Student: How does a small helical protein grip a surface that mixes acidic side chains, exposed backbone and a few hydrophobic spots? The target is a NUDIX hydrolase from Bacillales, and the binder has 92 residues.

Target: MDAVFTTGNGKFNFRVAGVLTADNKVLLHKAEGDPFWALPGGRVKVSEKSQDALEREMHEETGMKMKAGTILWMVENFFDYEGETFHEIGFYYRMTLISPLAKEVSFNGIETGRKLIYRWFPIEQLDDIDVKPAFLRTALGSLPEQPGHIVIDDR

Starting binder: GLRKKFGRLDPAERAQLNPEEEPEYRAAEEARRMIRELRQLLAMGPEADFGEIRSLLAALREEIPFTAPEDQAFYRGHLEQFERQFAELEAQ

Backbone model:
């Protein structure tokens, strides 16, 4: 069961996301039809460790095997999306690829519920890309040595 | 306990309580497993076992009709992409 619930004040969820780099590119994803890209990841299940959730979500969605490493950011993210108001807690991790690196720059996610598109972007070109949360546009070029706490209110 | 309660339900009621035992759920799990394997094999390029790729492509094609009707076009899209990738790889 996902760590998600809805109240009269909005929808709460606990999300993990990760930074996977290869050949000076970073992997991002977006839902079909959305104007913006985000770090790949998904919801944490109740009683699931967040690093395990990230590794599980990435394998389920992409087929890639990877290791979740150090936490980079703990994010409180308040935003409106598809007619709902979200209160999201996000743990963003460094990731390391274990499986072979595919040659495709872009590929589709595996789950049927939400159609996700995955794409590798050159890190130096992120200024031209609509990435959410917006701080990532700059931060992905210089990952922190110490965990950061970030609060974002885009309502 | 819970087994006794489930044992008193008709098969349809038991399936609703245990959706992971439904044939369409199992077929979807199997299709996704094969898609993940195919993606990894094709990522290996010329060093992949082409026989294994062919076997998985055939198996995925056979499994898709057992998945939920509303999902079959999605899985077939993956299959068709893999078939194009493999044809390209074979031509090398």
């Amino acid at each position: 069961m996902d760590a998600v619930f809805t109240t009269g004040n909005g929808k709460f969820n606990f999300r993990v996301a990760g930074v996977l780099t290869a050949d000076n590119k970073v992997l991002l994803h977006k839902a079909e039809g959305d104007p913006f890209w985000a770090l790949p990841g998904g919801r944490v299940k109740v009683s699931e460790k967040s690093q395990d959730a990230l590794e599980r979500e990435m394998h389920e969605e992409t087929g890639m095997k990877m290791k979740a490493g150090t936490i980079l950011w703990m994010v409180e993210n308040f935003f409106d999306y598809e007619g709902e108001t979200f209160h999201e807690i996000g743990f963003y991790y460094r990731m390391t690829l274990i499986s072979p690196l595919a040659k495709e720059v872009s590929f589709n996610g595996i789950e049927t519920g939400r159609k996700l598109i995955y794409r590798w972007f050159p890190i130096e070109q992120l200024d031209d890309i609509d990435v959410k949360p917006a701080f990532l546009r700059t931060a992905l070029g210089s990952l922190p040595e110490q965990p950061g706490h970030i609060v974002i209110d885009d309502r | 306990g819970l087994r006794k309660k489930f044992g008193r339900l008709d098969p349809a009621e038991r399936a609703q309580l245990n959706p992971e035992e439904e044939p369409e759920y199992r077929a979807a799990e199997e299709a996704r497993r094969m898609i993940r394997e195919l993606r990894q094999l094709l990522a290996m390029g010329p060093e992949a076992d082409f026989g294994e790729i062919r076997s998985l492509l055939a198996a995925l094609r056979e499994e898709i009709p057992f998945t939920a009707p509303e999902d079959q076009a999605f899985y077939r899209g993956h299959l068709e992409q893999f078939e194009r990738q493999f044809a390209e790889l074979e031509a090398q």

Tutor: It has to bury hydrophobic surface while replacing the hydrogen bonds that polar groups lose on leaving water. Every structure and binding outcome here is predicted, with nothing measured. Each mutant is built on the best design so far and compared with it. Substitutions are always in the binder, and the partners named are the target's.

Student: In the binder's helix 2, Arg32 lies against Ile110 and Met44 grazes Pro100. What do Arg32Tyr and Met44Trp do?

Tutor: They are expected to hurt badly. No reliable complex emerges, so there are no new contacts to read. Either ring may be too bulky for its place.

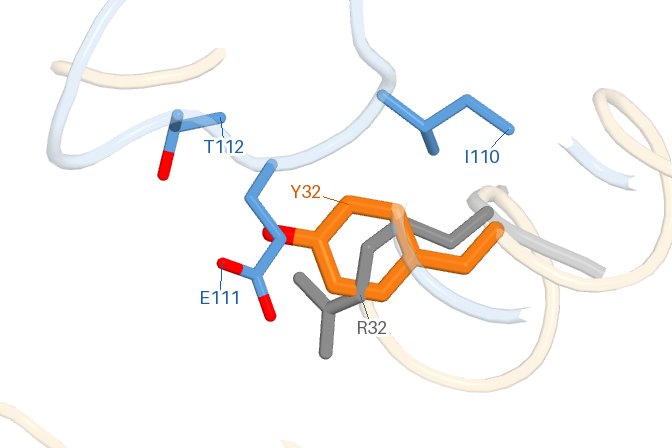
Arg32Tyr on the earlier pose near Ile110, Glu111 and Thr112, with the old side chain gray, the new one orange and the target blue. Throughout, dashed lines are the polar contacts of just the one model drawn; the description keeps to bonds found in a majority of the models.

Student: And Arg39Glu with Phe74Val? Arg39 touches Ile110 and hydrogen-bonds to the backbone of Thr62 and Asn108. Phe74, in helix 4, covers Ile110, Glu111, Thr112 and Lys115.

Tutor: A large predicted loss, with the binder's placement uncertain. Glutamate cannot donate arginine's hydrogen bonds, and valine has less reach than phenylalanine, so both are suspects.

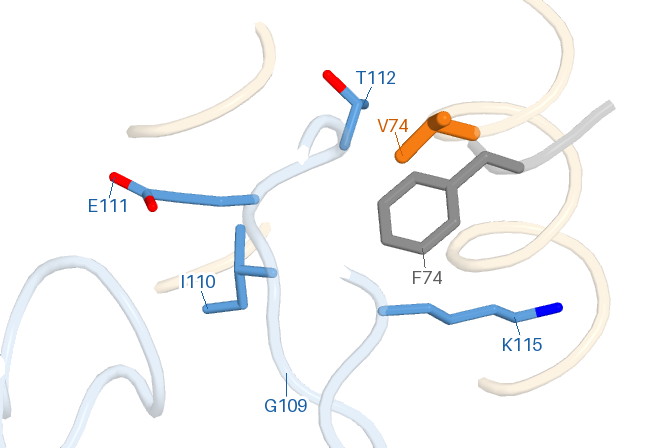
Phe74Val on the earlier pose, beside target residues Gly109 to Thr112 and Lys115.

Student: What about Arg32Gln and Ala43Ser, where the arginine meets Ile110 and the alanine rests on Pro100 and Ala102?

Tutor: The pair is expected to reduce affinity, and the docking is unreliable. Removing a positive charge near an acidic surface may cost something, as may placing a hydroxyl against a nonpolar patch.

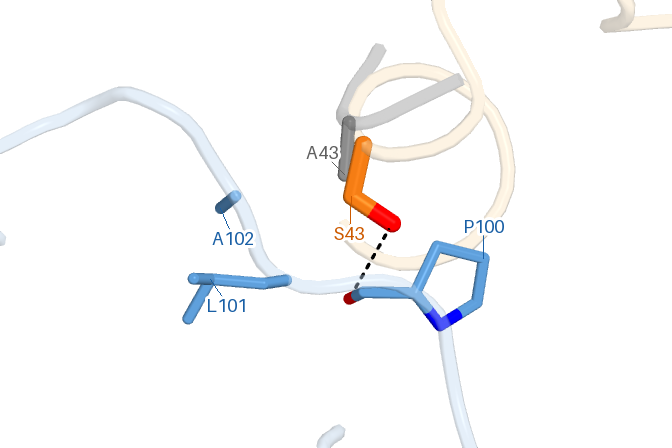
Ala43Ser beside the target's Pro100, Leu101 and Ala102.

Student: Suppose Arg32Gln comes with Arg36Asn and His78Gln. Arg36 spans His59, Glu60, Gly63 and Ile110, bonding to Glu60's backbone. His78 touches Asn108 and bonds to Gly109's backbone.

Tutor: Predicted affinity falls sharply, and no convincing arrangement remains. The shorter, neutral amides at 32 and 36 probably replace arginine poorly, though His78Gln could contribute.

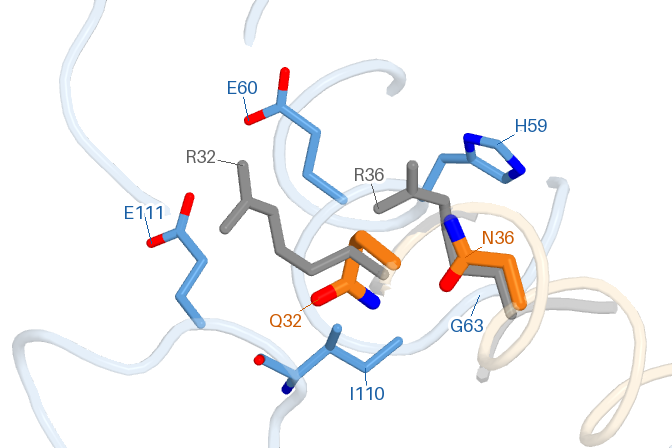
Arg36Asn and Arg32Gln on the earlier pose, near the target's His59, Glu60, Ile110 and Glu111.

Student: How about Phe6Gln and Phe74His? Phe6 is a loop residue with no lasting partner, while Phe74 lies over the Ile110 loop.

Tutor: They are expected to help greatly, and this becomes the best design so far. His74 hydrogen-bonds to Ile110's backbone and rests on Thr112, while Gln6 makes no steady contact. The binder's Gln40 also picks up Lys65, although Arg36 loses its backbone bond. A ring that can hydrogen-bond plausibly suits this exposed loop, but Gln6 may share the credit.

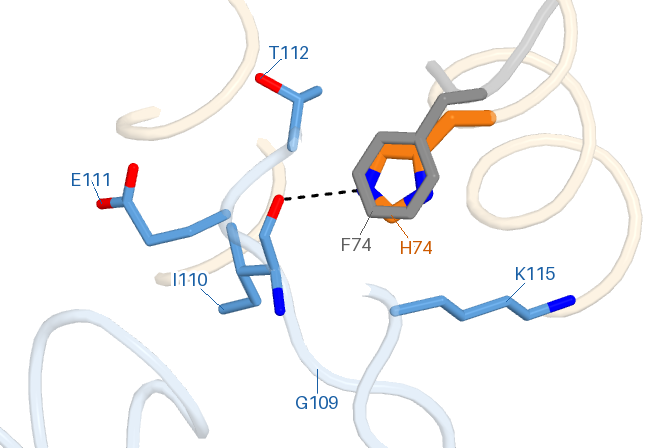
Phe74His beside target residues Gly109 to Thr112 and Lys115.

Student: What of Lys5Met, Ala31Val and His78Phe? Only His78 has steady partners: Asn108, now Ile110 too, and Gly109's backbone.

Tutor: That is a predicted gain, and all three carry forward. Phe78 gives up the hydrogen bond but still covers Asn108 and Ile110, and the other two have no steady contact. Hydrophobic cover may be worth more here than the bond.

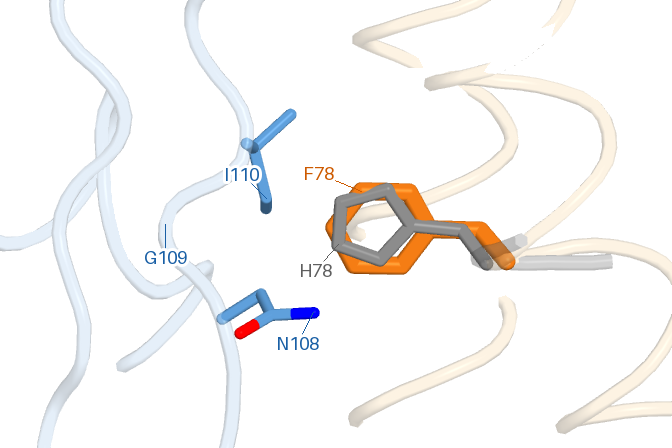
His78Phe beside the target's Asn108, Gly109 and Ile110.

Student: Pro23 and Ala28 sit in helix 2, neither with a lasting target contact. What happens with Pro23Ala and Ala28Gly?

Tutor: They are expected to enhance affinity, so both are kept. Neither new residue engages the target, but the binder's Arg8 now forms salt bridges with Glu57 and Glu60, despite nearing the like-charged Arg56. Perhaps the helix adjusts and repositions that loop; the contacts do not show how.

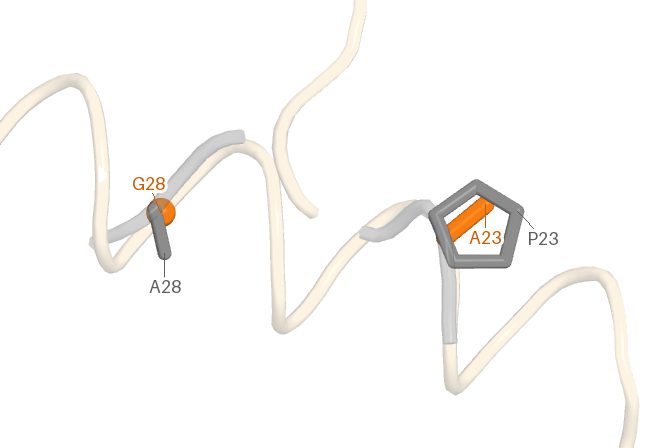
Pro23Ala and Ala28Gly, with no target residue close enough to draw.

Student: In this design Arg32 and Arg36 both touch Ile110 and pair with Glu111, and Asp71 touches Thr112. What about Arg32Met, Arg36Lys and Asp71Ser?

Tutor: Together they are expected to hurt. Met32 and Lys36 still reach Ile110, but neither bridges to Glu111, and Ser71 hardly meets Thr112. The arginines apparently offer both packing and well-placed charge, which even lysine does not reproduce here.

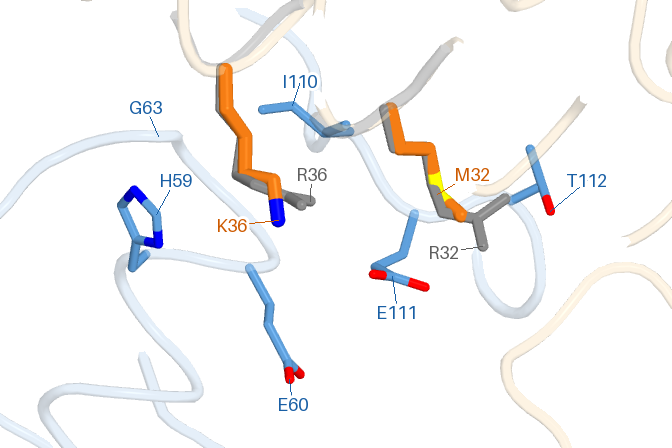
Arg36Lys and Arg32Met near the target's His59, Glu60, Ile110 and Glu111.

Student: And Arg39His with Ala43Arg? Arg39 bonds to the Thr62 and Asn108 backbone, and Ala43 sits on Pro100 and Ala102.

Tutor: The prediction is a loss. Arg43 reaches Thr62's backbone and forms a salt bridge with Glu104, but His39 keeps only its Ile110 contact, and the binder's Met44 leaves Pro100. The new bonds seemingly fail to repay those given up.

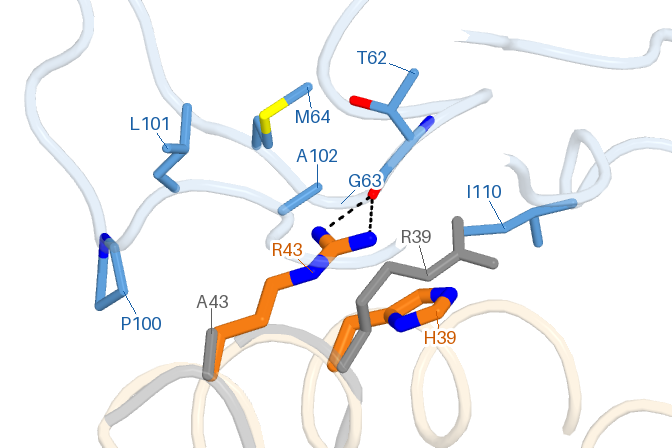
Ala43Arg and Arg39His near the target's Thr62, Pro100, Ala102 and Ile110.

Student: Take Gly7Ser, Arg8Tyr and Gln85Arg. Gly7 skims Thr112 and Gly113, Arg8 pairs with Glu57, Glu60 and Glu61, and Gln85 hydrogen-bonds to Glu104.

Tutor: This mutant is expected to reduce affinity. Ser7 bonds to Glu111, but Tyr8 merely leans on Lys45 and Arg85 finds no stable partner. Leaving the glutamate cluster without its counter-charge is a likely cost.

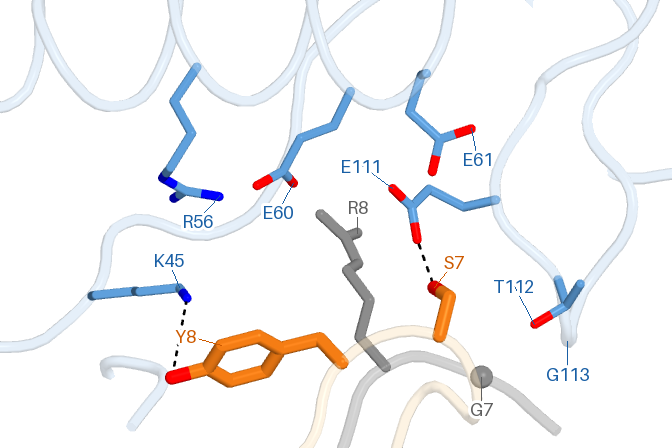
Arg8Tyr and Gly7Ser near the target's Lys45, Glu60, Glu61 and Glu111.

Student: What do Arg32Trp and Tyr75Trp do, given that Arg32 meets Ile110 and Glu111, and Tyr75 meets Thr112?

Tutor: They bring a large predicted loss and no trustworthy complex. Tryptophan cannot form the salt bridge, and either indole might crowd the target's loop.

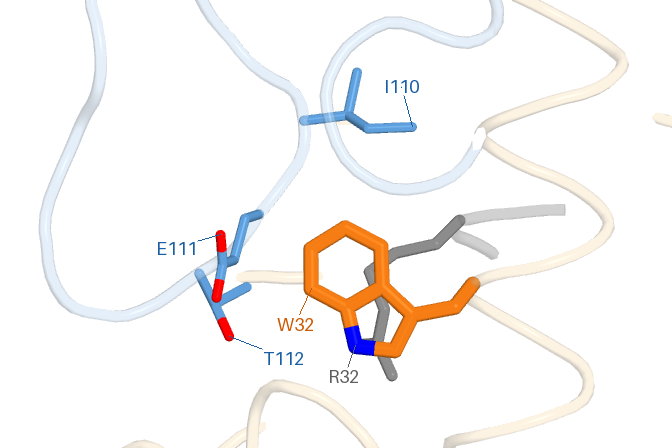
Arg32Trp beside the target's Ile110, Glu111 and Thr112.

Student: How about Met5Glu, Arg36Asn and Phe78Tyr? Met5 brushes Thr112, Arg36 stretches from His59 to Glu111, and Phe78 covers Asn108 and Ile110.

Tutor: These are expected to hurt severely, leaving the binding mode unresolved. Swapping away a positive charge while adding a negative one probably suits this acidic site poorly. The tyrosine's role is unknown.

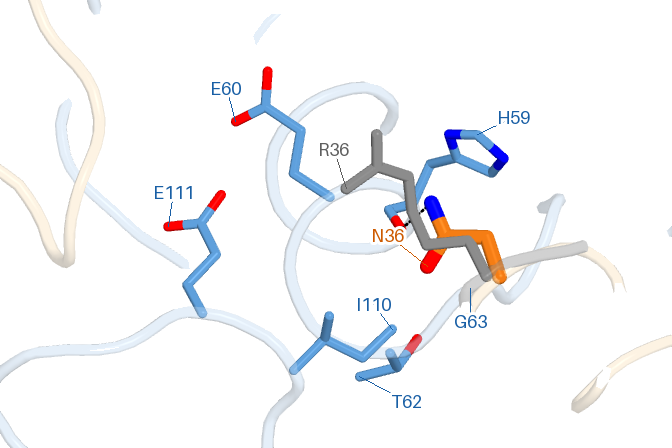
Arg36Asn near the target's His59, Glu60, Gly63, Ile110 and Glu111.

Student: And Val31Ile with Met44Ser? Val31 has no steady partner, and Met44 rests on Pro100.

Tutor: Predicted affinity is essentially unchanged, and neither is adopted. Ile31 stays out of the interface and Ser44 only grazes Pro100, suggesting that methionine's contact there matters little.

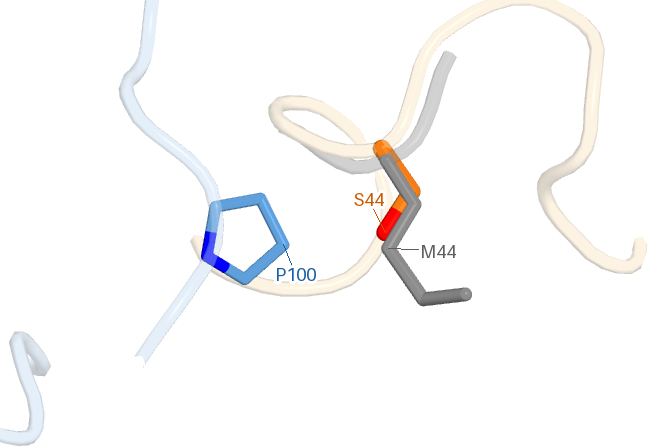
Met44Ser beside the target's Pro100.

Student: Consider Arg36Tyr, Asp71Tyr and His74Glu. Arg36 bridges to Glu111, Asp71 touches Thr112, and His74 bonds to Ile110's backbone.

Tutor: The predicted loss is large, with no dependable placement. Tyr36 lacks the charge, and Glu74 would bring a negative one near Glu111, so mismatched electrostatics is a reasonable guess. Tyr71 also adds bulk.

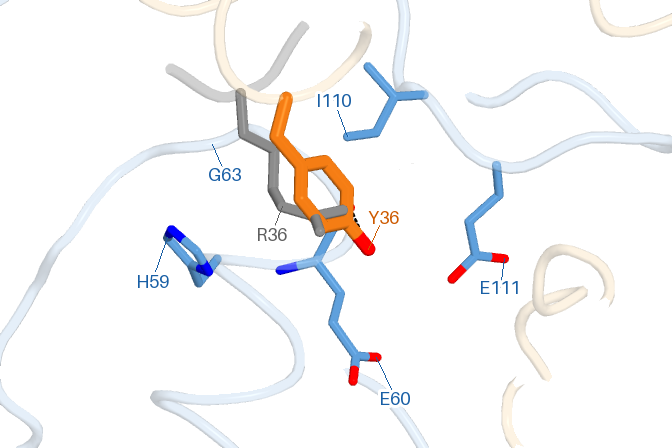
Arg36Tyr near the target's His59, Glu60, Gly63, Ile110 and Glu111.

Student: What about Arg36Ile and Arg39Ser? Both arginines touch Ile110, with Arg36 also holding Glu111 and Arg39 the Thr62 and Asn108 backbone.

Tutor: They are expected to reduce affinity. The binder shifts, Ile36 retains only His59, Glu60 and Gly63, and Ser39 scarcely reaches Thr62 and Gly63. Long side chains seem necessary to link the target's helix end to its Ile110 loop.

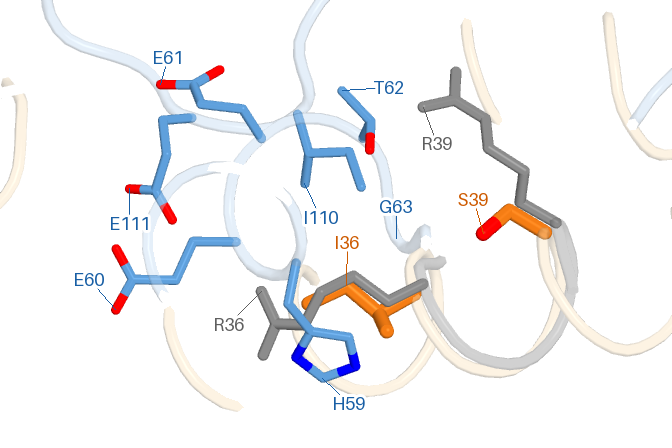
Arg36Ile and Arg39Ser near target residues His59 to Gly63, Ile110 and Glu111.

Student: And Met5Leu with Phe78His, where Met5 skims Thr112 and Phe78 lies on Asn108 and Ile110?

Tutor: That combination is expected to hurt. His78 keeps both partners and regains its bond to Gly109, while Leu5 has no steady contact. The binder's Arg36 loses its bridge to Glu111, and Arg8 its bridge to Glu61. This fits a preference for phenylalanine at 78, but position 5 changes in both comparisons.

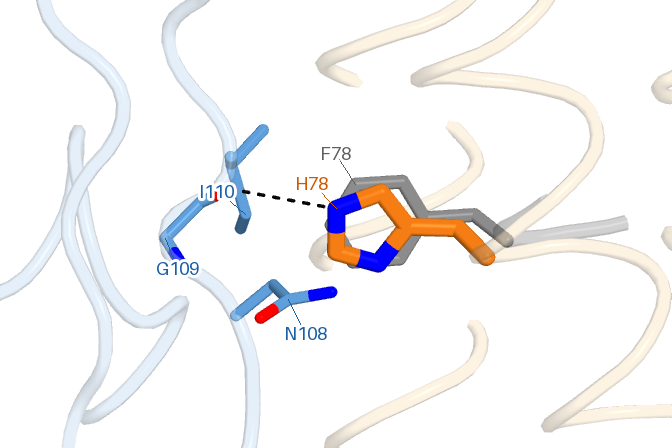
Phe78His beside the target's Asn108, Gly109 and Ile110.

Student: What follows from Gly7Leu and Arg8Gln? Gly7 is just within reach of Thr112 and Gly113, and Arg8 sits among the glutamates.

Tutor: A predicted loss. The binder moves, Leu7 touches Glu111, and Gln8 hydrogen-bonds to Lys45 and Glu60. Neutral bonds appear not to replace the salt bridges, although glycine is also lost whenever Arg8 is.

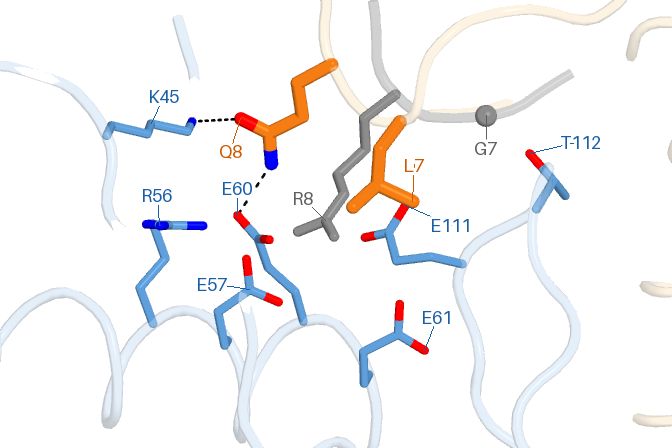
Arg8Gln and Gly7Leu near the target's Lys45, Glu57, Glu60, Glu61 and Glu111.

Student: How about Met5Ser, Ile35Leu and His74Ser? Met5 brushes Thr112, Ile35 presses on Ile110, and His74 holds Ile110's backbone and Thr112.

Tutor: They are expected to reduce affinity. Leu35 preserves the Ile110 contact, but neither serine has a steady partner. Serine is probably too short to do histidine's job.

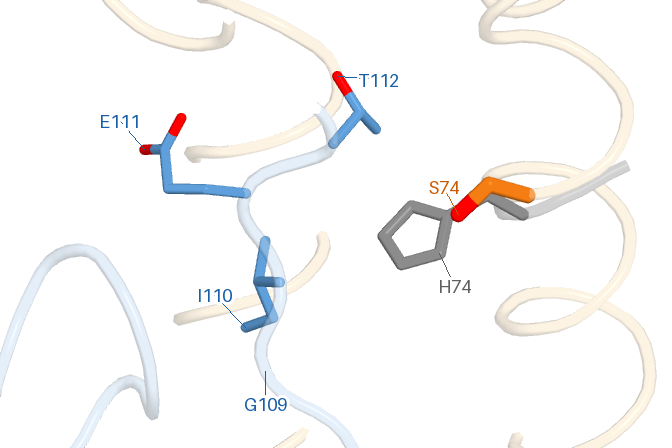
His74Ser beside target residues Gly109 to Thr112.

Student: Which design comes out best overall?

Tutor: The one carrying Lys5Met, Phe6Gln, Pro23Ala, Ala28Gly, Ala31Val, Phe74His and His78Phe. It shows a large predicted gain over the start, with a confidently modelled interface.

Final binder: GLRKMQGRLDPAERAQLNPEEEAEYRAGEEVRRMIRELRQLLAMGPEADFGEIRSLLAALREEIPFTAPEDQAHYRGFLEQFERQFAELEAQ

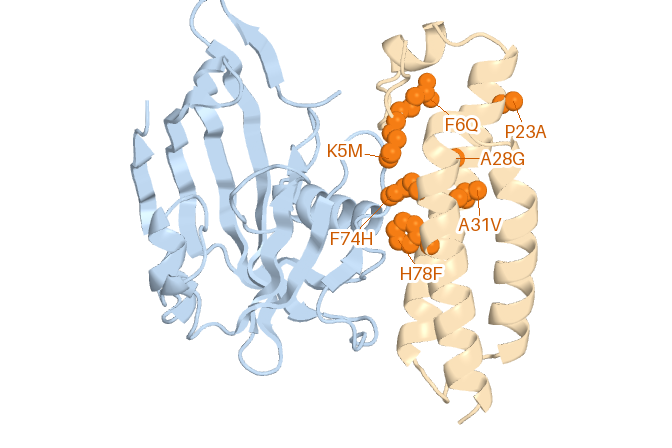
The final complex, with the target pale blue, the binder pale orange and side chains that differ from the start as orange spheres.

Student: So what does this target want?

Tutor: The predictions favor surrounding the target's Ile110 with hydrocarbon while satisfying the charges and backbone nearby. On the binder, that means arginines at 32 and 36 for Glu111, arginine at 39 for the Thr62 and Asn108 backbone, and arginine at 8 for Glu57, Glu60 and Glu61. They also favor an aliphatic residue at 35, a hydrogen-bonding histidine at 74, a hydrophobic phenylalanine at 78 and alanine at 43, while 44 tolerates a small side chain.

They disfavor shortening or neutralizing those arginines, putting bulky rings at 32 or 36, and using acidic residues at 39 or 74. Since every mutant changes several residues, each preference remains an inference.